Side-chain replacements in a minibinder against a Cuscuta europaea protein

The target is a GST C-terminal domain-containing protein from Cuscuta europaea.

Target sequence: MMQIYESLKAWLFKKKDEKAIKEELVESLKVLEGELGDGPYFGGRESIGFLDLVLVSYYTWLLAFEKDLKLNMESQCPKMLEWGKRCLQNKVISNNLADPLEIYEFVLKMRNMSSLA

Starting binder: SEELSEEELEDILQALMFYVLSVFIKYMNGGSAEILREVIESAESIVAKIEKKIDSEKVEELKEILKFLKEEIDKNQ

Predicted complex (target, then binder):
């Protein structure tokens, strides 16, 4: 879990090679798939809990950059892909989070401002 | 919410940062200021509880981000 945070920060600030970031993310997502196990939600829950709520934001951030990073979540991390879709079927959650396009555009603006500094 | 390890609490701080930022991005794209304010207040409460249990530089970093976001909401009111 800690590795996803560092990998996303490195991606946002262009601090590391894209292939290296992708490999870190895929490895971290497979660890999370192991922690998810057979449950529909983390901790063996049958409904969205607190951990699912905070972690689903990572899923939306990763979808925003899936193509740029060549993550291919369907083939590499299918349990995480299905878990994220399951969480986002909750309209309260999905309506309050930025969608992948909104995230992508925000990061492009942020990077442009950072390059001018 | 239960007996979480220091590593798990650190993971929550890190994930919470991206969660709050996602809600803020939604707000910038026409989402509710009230929802963002409620999320910020909830995040502040979570950070305050975690701060009592671990010593992490992410606590102060997240406090600064939350303060900045509250100021951004107030500018547009």
């Amino acid at each position: 879990m800690m590795q996803i945070y560092e990998s996303l920060k490195a991606w946002l600030f262009k601090k590391k090679d894209e292939k290296a970031i992708k490999e870190e993310l895929v490895e971290s997502l497979k660890v999370l798939e192991g922690e998810l196990g057979d449950g529909p939600y983390f901790g063996g829950r049958e409904s969205i809990g607190f951990l699912d709520l905070v972690l689903v934001s990572y899923y939306t951030w990763l979808l925003a950059f899936e193509k740029d990073l060549k993550l291919n979540m369907e083939s590499q991390c299918p349990k995480m892909l299905e878990w994220g879709k399951r969480c986002l079927q909750n309209k309260v959650i999905s309506n309050n989070l930025a969608d992948p396009l909104e995230i992508y555009e925000f990061v492009l603006k942020m990077r442009n401002m950072s390059s001018l500094a | 919410s239960e007996e979480l390890s220091e590593e798990e609490l650190e993971d929550i701080l890190q994930a919470l940062m991206f969660y709050v930022l996602s809600v803020f991005i939604k707000y910038m794209n026409g989402g509710s200021a009230e929802i963002l304010r409620e999320v910020i207040e909830s995040a502040e409460s979570i950070v305050a509880k975690i701060e009592k249990k671990i010593d992490s530089e992410k606590v102060e970093e997240l406090k600064e981000i939350l303060k900045f976001l509250k100021e951004e909401i107030d500018k547009n009111q």

All structures and binding changes here are computed predictions, not measurements.

1. The first candidate puts leucine in place of binder Met17, tyrosine in place of Leu21, arginine in place of Lys26 and phenylalanine in place of Ile35. On the target, Met17 touches Tyr5, Leu21 meets Trp61 and Phe106, Lys26 forms a salt bridge with Glu102, and Ile35 touches Asn96. Does predicted binding drop? Result: Yes, it drops, and the starting design remains the running best. Arg26 keeps the bridge and adds backbone hydrogen bonds, but Tyr21 leaves target Phe106 and only grazes Trp61. The ring may fit this aromatic patch less well than leucine.

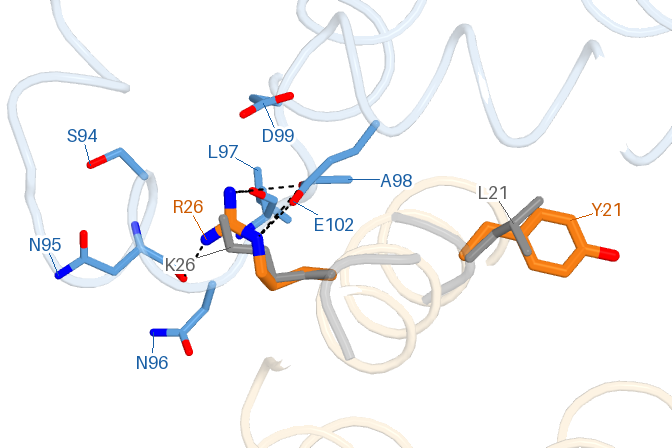
Arginine in place of Lys26 and tyrosine in place of Leu21, with target Asn95 to Ala98 and Glu102; old side chains are gray, new ones orange and target residues blue. Here and below, any dashes link polar atoms that lie close in one sampled model; a bond that most other predictions lack is treated as absent in the text.

2. Methionine goes in place of Glu10, tyrosine in place of Gln14 and leucine in place of Tyr19. Glu10 has no lasting contact, Gln14 touches target Tyr5, and Tyr19 lies against target Leu53, Ser57 and Leu97. What is the predicted binding verdict? Result: Unfavorable, with much weaker binding. Tyr14 reaches target Met2, but Leu19 keeps only Ser57, suggesting that leucine is too short to span the hydrophobic site between Leu53 and Leu97.

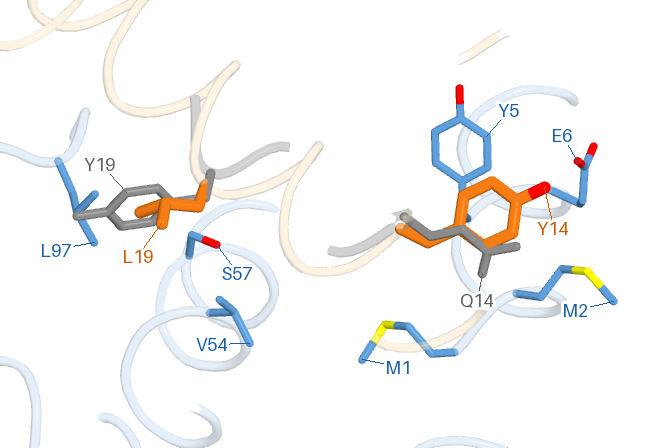
Leucine in place of Tyr19 and tyrosine in place of Gln14, with target Met2, Tyr5, Ser57 and Leu97.

3. This candidate has isoleucine in place of both Asp11 and Lys26, leucine in place of Phe18 and methionine in place of Tyr19. Asp11 hydrogen-bonds to the target's Met2 backbone, Phe18 sits among target Tyr5, Leu8, Leu12, Tyr58 and Trp61, and Tyr19 and Lys26 both touch target Leu97. Is it predicted to hold on as well as before? Result: No, far less well. The model cannot place the binder reliably. Removing two rings and the salt-bridging lysine together may cost too much.

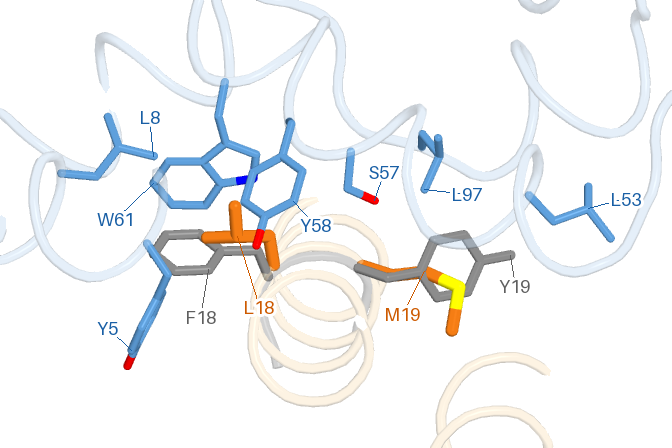
Leucine in place of Phe18 and methionine in place of Tyr19, with target Tyr5, Leu53, Tyr58, Trp61 and Leu97.

4. Asparagine goes in place of Gln14, methionine in place of Ala15 and phenylalanine in place of Tyr19. Gln14 touches target Tyr5, Ala15 nestles against target Val54 and Tyr58, and Tyr19 spans target Leu53 and Leu97. Does modelled binding fall? Result: Yes, it falls. Phe19 adds target Val54, but Asn14 loses Tyr5, Met15 trades its partners for Leu55, and binder Ile12 leaves target Phe50. A long side chain at 15 may displace the binder's first helix.

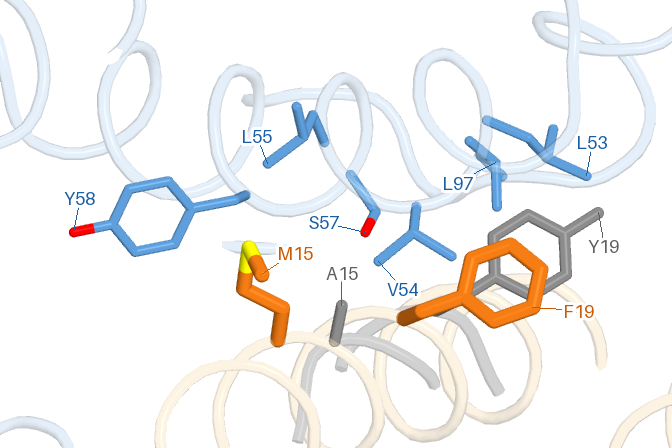
Phenylalanine in place of Tyr19 and methionine in place of Ala15, with target Leu53, Val54, Leu55 and Tyr58.

5. Here lysine goes in place of Glu7, phenylalanine in place of Tyr19, threonine in place of Ser22 and serine in place of Glu41. Neither glutamate has a steady partner, Tyr19 meets target Leu53, Ser57 and Leu97, and Ser22 hydrogen-bonds to the target's Ala98 backbone. What is the computed verdict? Result: Favorable, with stronger binding, so all four replacements enter the running best. Phe19 again adds target Val54. Thr22 keeps a backbone bond to Ala98, hydrogen-bonds to Trp61 and presses against Ser57 and Leu97. Its extra methyl group plausibly fills space, though no replacement is tested alone.

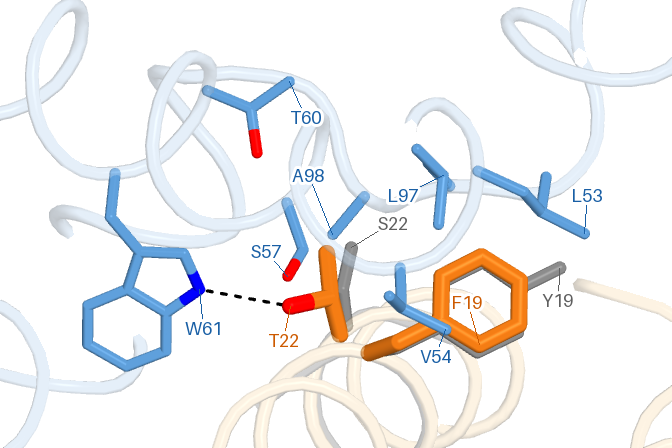
Phenylalanine in place of Tyr19 and threonine in place of Ser22, with target Val54, Ser57, Trp61, Leu97 and Ala98.

6. Histidine goes in place of Met17, methionine in place of Phe18 and glutamine in place of Met28. Met17 now has no stable contact, Phe18 meets target Tyr5, Leu8, Tyr58 and Trp61, and Met28 touches target Phe106. Is the predicted hold as good as before? Result: Yes, and even better, making this the running best. His17 rests against and hydrogen-bonds to target Tyr5, Met18 keeps the ring's partners, and Gln28 only brushes Phe106. The new bond may help, and flexible methionine seems to suit its aromatic neighbours.

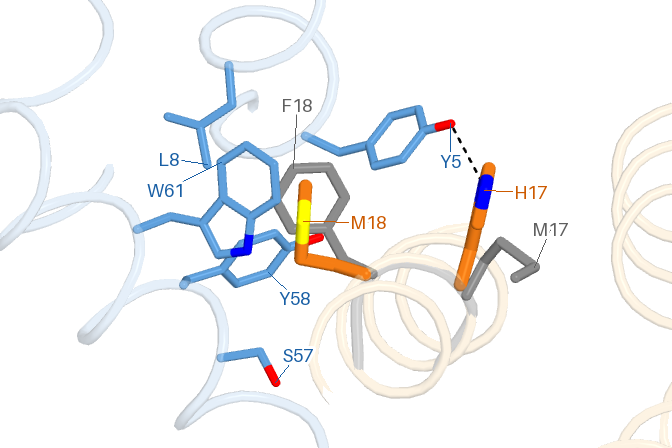
Methionine in place of Phe18 and histidine in place of Met17, with target Tyr5, Leu8, Tyr58 and Trp61.

7. The candidate has alanine in place of Leu16, glutamate in place of Met18 and leucine in place of Ile25. Leu16 grazes target Val54, Met18 sits in the target's aromatic cluster, and Ile25 meets target Trp61, Ala98, Glu102 and Phe106. Does expected binding drop? Result: Yes, sharply. No trustworthy bound arrangement emerges. Burying glutamate's charge among hydrophobic side chains is a likely cost.

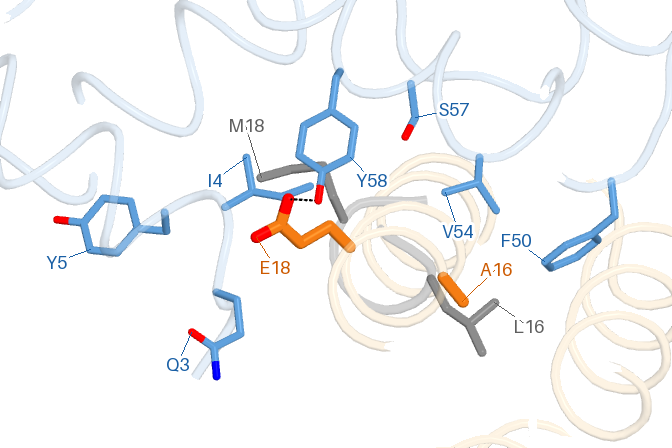
Glutamate in place of Met18 and alanine in place of Leu16, with target Tyr5, Phe50, Val54 and Tyr58.

8. Tryptophan goes in place of Tyr27, alanine in place of Val47, arginine in place of Lys53 and tyrosine in place of Lys58. None of the old residues touches the target consistently. What is the predicted verdict? Result: Favorable, with stronger binding, and the running best takes all four. Only the binder's new Tyr58 reaches the target, lying against Tyr5 and hydrogen-bonding to Glu6. Binder Glu61 also gains a hydrogen bond to target Tyr5 and a salt bridge with Lys9. Bringing the third helix into the interface probably explains the gain.

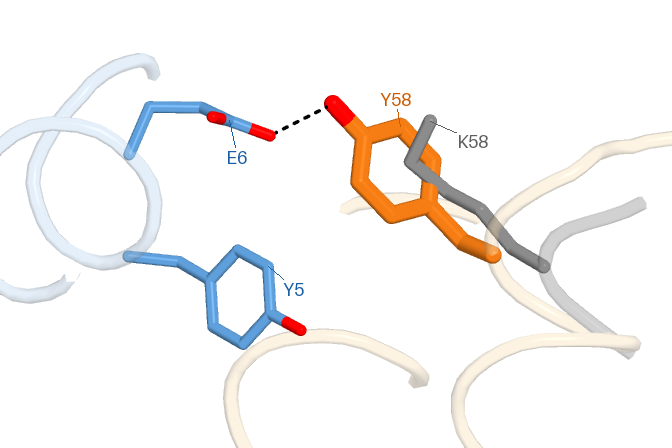
Tyrosine in place of binder Lys58, with target Tyr5 and Glu6.

9. Isoleucine goes in place of Lys7, methionine in place of both Ala15 and Asn29, and leucine in place of Glu61. On the target, Lys7 touches Met2, Ala15 meets Val54 and Tyr58, Asn29 touches Glu102, and Glu61 bonds to Tyr5 and Lys9. Is this candidate modelled to hold on as well? Result: No, much less well. Met15 adds target Leu51 and Leu55, but Ile7 loses Met2 and Leu61 cannot make glutamate's polar bonds. Those losses, or crowding at 15, may outweigh the extra contact.

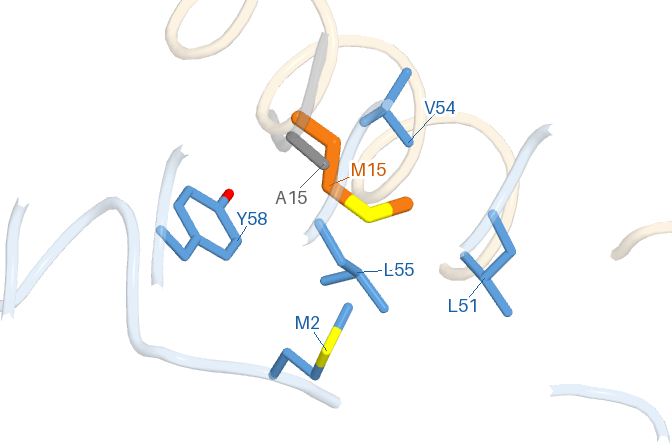
Methionine in place of Ala15, with target Leu51, Val54, Leu55 and Tyr58.

10. This candidate puts methionine in place of Gln14, tryptophan in place of Leu21 and threonine in place of Ile35. Gln14 touches target Tyr5, Leu21 meets target Trp61 and Phe106, and Ile35 touches target Asn96. Does computed binding decline? Result: Yes, it declines. Met14 adds target Met2 and Thr35 hydrogen-bonds to Asn96, but Trp21 loses Trp61, and binder Met18 and Tyr58 both leave target Tyr5. As with tyrosine, a ring at 21 may be too bulky.

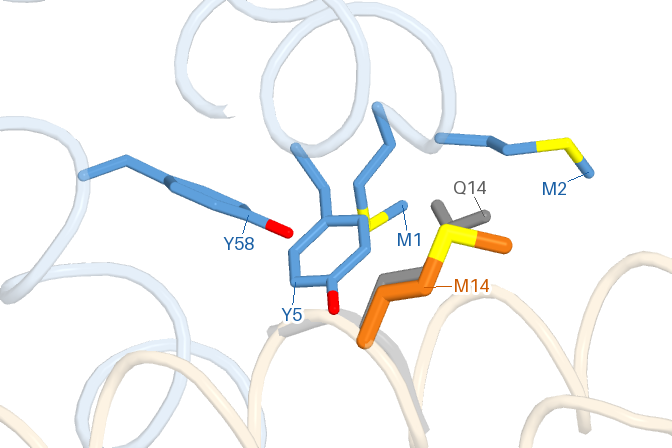
Methionine in place of Gln14, with target Met1, Met2, Tyr5 and Tyr58.

11. Phenylalanine goes in place of Gln14, isoleucine in place of Ala15, proline in place of His17 and aspartate in place of binder Tyr58. Ala15 meets target Val54 and Tyr58, while the others all touch target Tyr5. What is the modelled verdict? Result: Unfavorable, with far weaker binding. Phe14 and Ile15 reach target Met2 and Met1 respectively, but Pro17 hardly meets Tyr5, Met18 leaves it, and Asp58 has no steady partner. Proline probably also distorts the helix, since it lacks a backbone amide hydrogen.

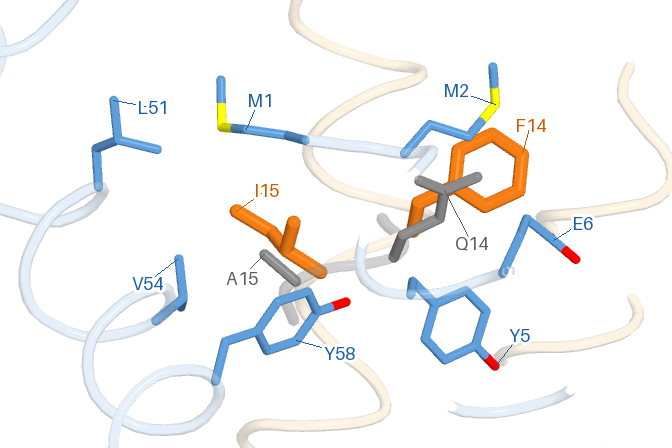
Isoleucine in place of Ala15 and phenylalanine in place of Gln14, with target Met1, Met2, Tyr5, Val54 and Tyr58.

12. Leucine goes in place of Asp11, valine in place of Gln14, methionine in place of Ala15 and tryptophan in place of Leu16. On the target, Asp11 touches Met1, Gln14 touches Tyr5, Ala15 meets Val54 and Tyr58, and Leu16 skims Val54. Is the expected hold as good as before? Result: No, it is far poorer. Trp16 reaches target Phe50 while binder Ile12 loses it, and Met15 loses target Tyr58. Binder Met18 and Phe19 also shed contacts, suggesting that added bulk shifts the helix.

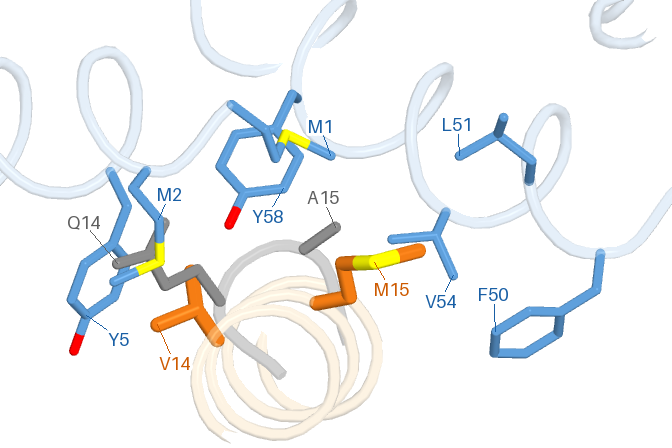
Methionine in place of Ala15 and valine in place of Gln14, with target Met2, Tyr5, Val54 and Tyr58.

13. Arginine goes in place of Ile12, Ile25 and Lys26. Ile12 touches target Phe50, Ile25 lies against target Trp61 and Phe106, and Lys26 pairs with target Glu102. Does predicted binding drop? Result: Yes, steeply. Arg26 keeps its salt bridge and Arg25 forms one with target Glu105, but Arg12 loses Phe50, Arg25 loses Trp61, and binder Leu21 loses both aromatic partners. Charge pairing apparently cannot make up for the lost hydrophobic contact.

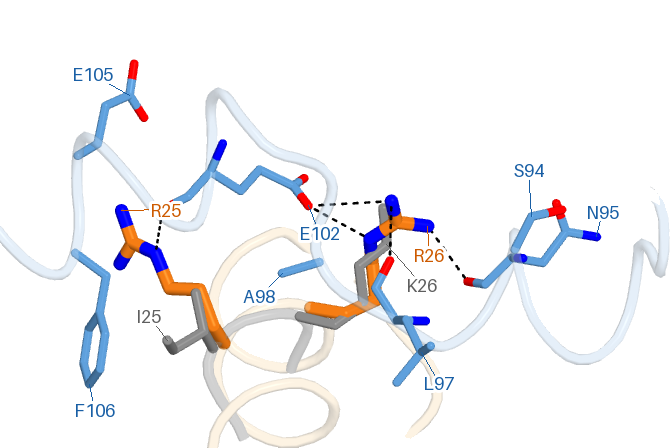
Arginine in place of Lys26 and Ile25, with target Leu97, Ala98, Glu102, Glu105 and Phe106.

14. The candidate has serine in place of Ala15, aspartate in place of Lys26, isoleucine in place of binder Tyr58 and glutamine in place of Glu61. Ala15 meets target Val54 and Tyr58, Lys26 pairs with target Glu102, and the other two bond to target Tyr5, Glu6 and Lys9 between them. What is the computed verdict? Result: Unfavorable, with much weaker binding. Ser15 keeps alanine's partners, but Asp26 puts a negative charge beside Glu102, and Ile58 and Gln61 lose touch with the target. Repulsion and the disengaged third helix probably both contribute.

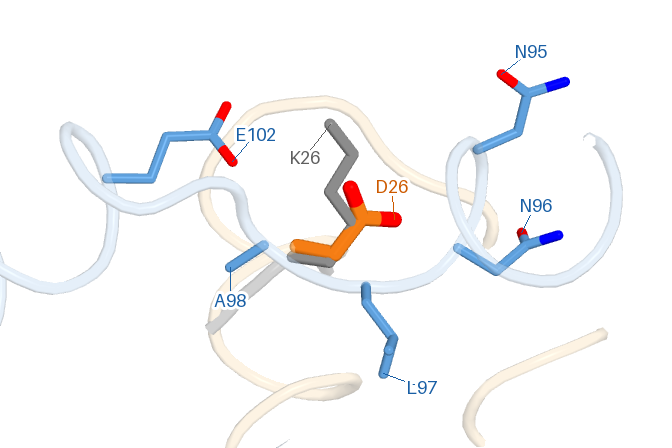
Aspartate in place of Lys26, with target Asn96, Leu97, Ala98 and Glu102.

15. Leucine goes in place of Gln14, phenylalanine in place of both Leu16 and His17, and aspartate in place of Thr22. Gln14 and His17 meet target Tyr5, Leu16 grazes target Val54, and Thr22 hydrogen-bonds to target Trp61. Is this candidate predicted to hold on as well? Result: No, far less well. Phe16 reaches target Phe50 and Asp22 bonds to Ser57 and Thr60, but the hydrogen bonds from 17 to Tyr5 and from 22 to Trp61 vanish. Partly burying aspartate's charge may add to the cost.

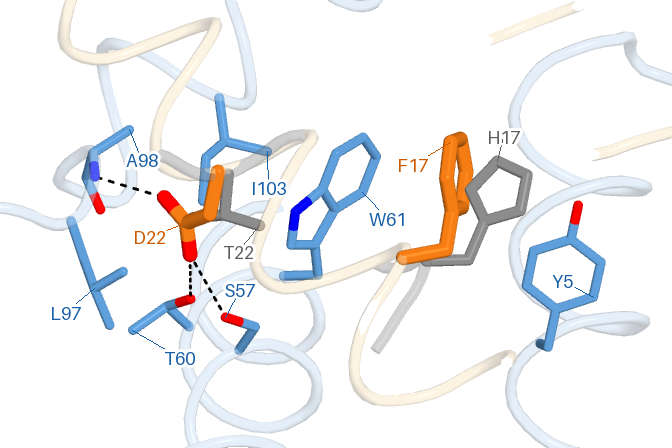
Aspartate in place of Thr22 and phenylalanine in place of His17, with target Tyr5, Ser57, Thr60, Trp61 and Ala98.

16. Arginine goes in place of Lys7, asparagine in place of Ala15, valine in place of Ile25 and leucine in place of Lys26. On the target, Lys7 touches Met2, Ala15 meets Val54 and Tyr58, Ile25 meets Trp61 and Phe106, and Lys26 pairs with Glu102. Does modelled binding fall? Result: Yes, greatly. The binder's position is too uncertain to read contacts. Leucine cannot form the salt bridge, valine offers less surface, and asparagine may crowd position 15.

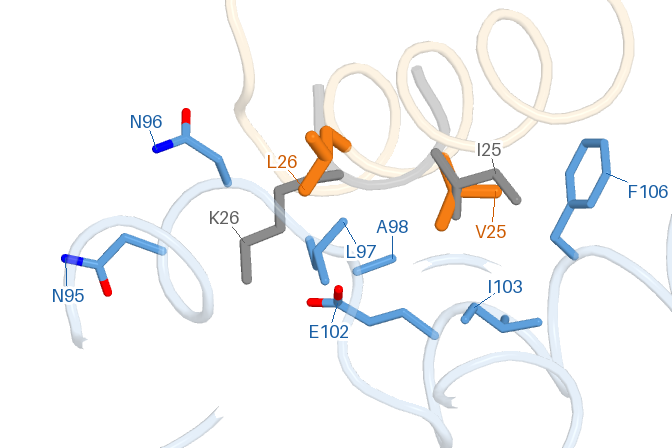
Valine in place of Ile25 and leucine in place of Lys26, with target Leu97, Ala98, Glu102 and Phe106.

The best design overall is candidate 8, which also carries the replacements from candidates 5 and 6. Its interface is confidently modelled, and it is predicted to bind far better than the start.

Final binder: SEELSEKELEDILQALHMFVLTVFIKWQNGGSAEILREVISSAESIAAKIEKRIDSEYVEELKEILKFLKEEIDKNQ

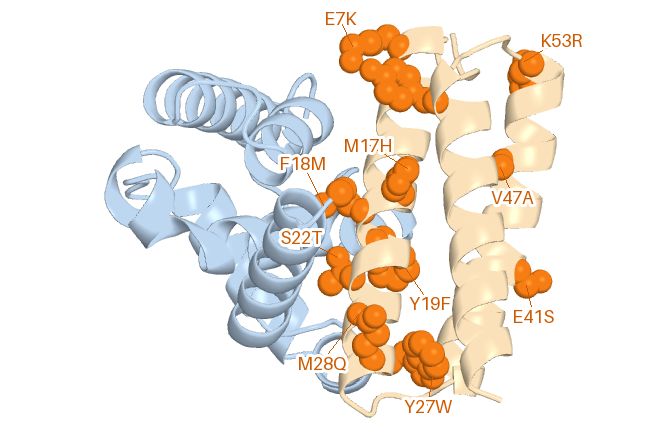
The final complex, with the target pale blue, the binder pale orange and side chains that differ from the start as orange spheres.

Because replacements come in groups, preferences at single positions remain inferences. The predictions favor a first helix with well-fitted hydrophobic side chains: Ile12 on target Phe50, a small Ala15 against Val54 and Tyr58, Met18 among Tyr5, Tyr58 and Trp61, a phenylalanine at 19 spanning Leu53 and Leu97, and Leu21 and Ile25 against Trp61 and Phe106.

Around this core they favor specific polar partners: Gln14 and His17 at target Tyr5, Thr22 at Trp61 and Ala98, and a positive Lys26 at Glu102. From the third helix, binder Tyr58 and Glu61 engage target Tyr5, Glu6 and Lys9.

The predictions argue against anything larger than alanine at 15, rings at 16 or 21, proline at 17, a non-aromatic residue at 19, charges at 12, 18, 22 or 25, and a neutral or negative residue at 26. Extra contacts appear to help little when they cost the ones this target already offers.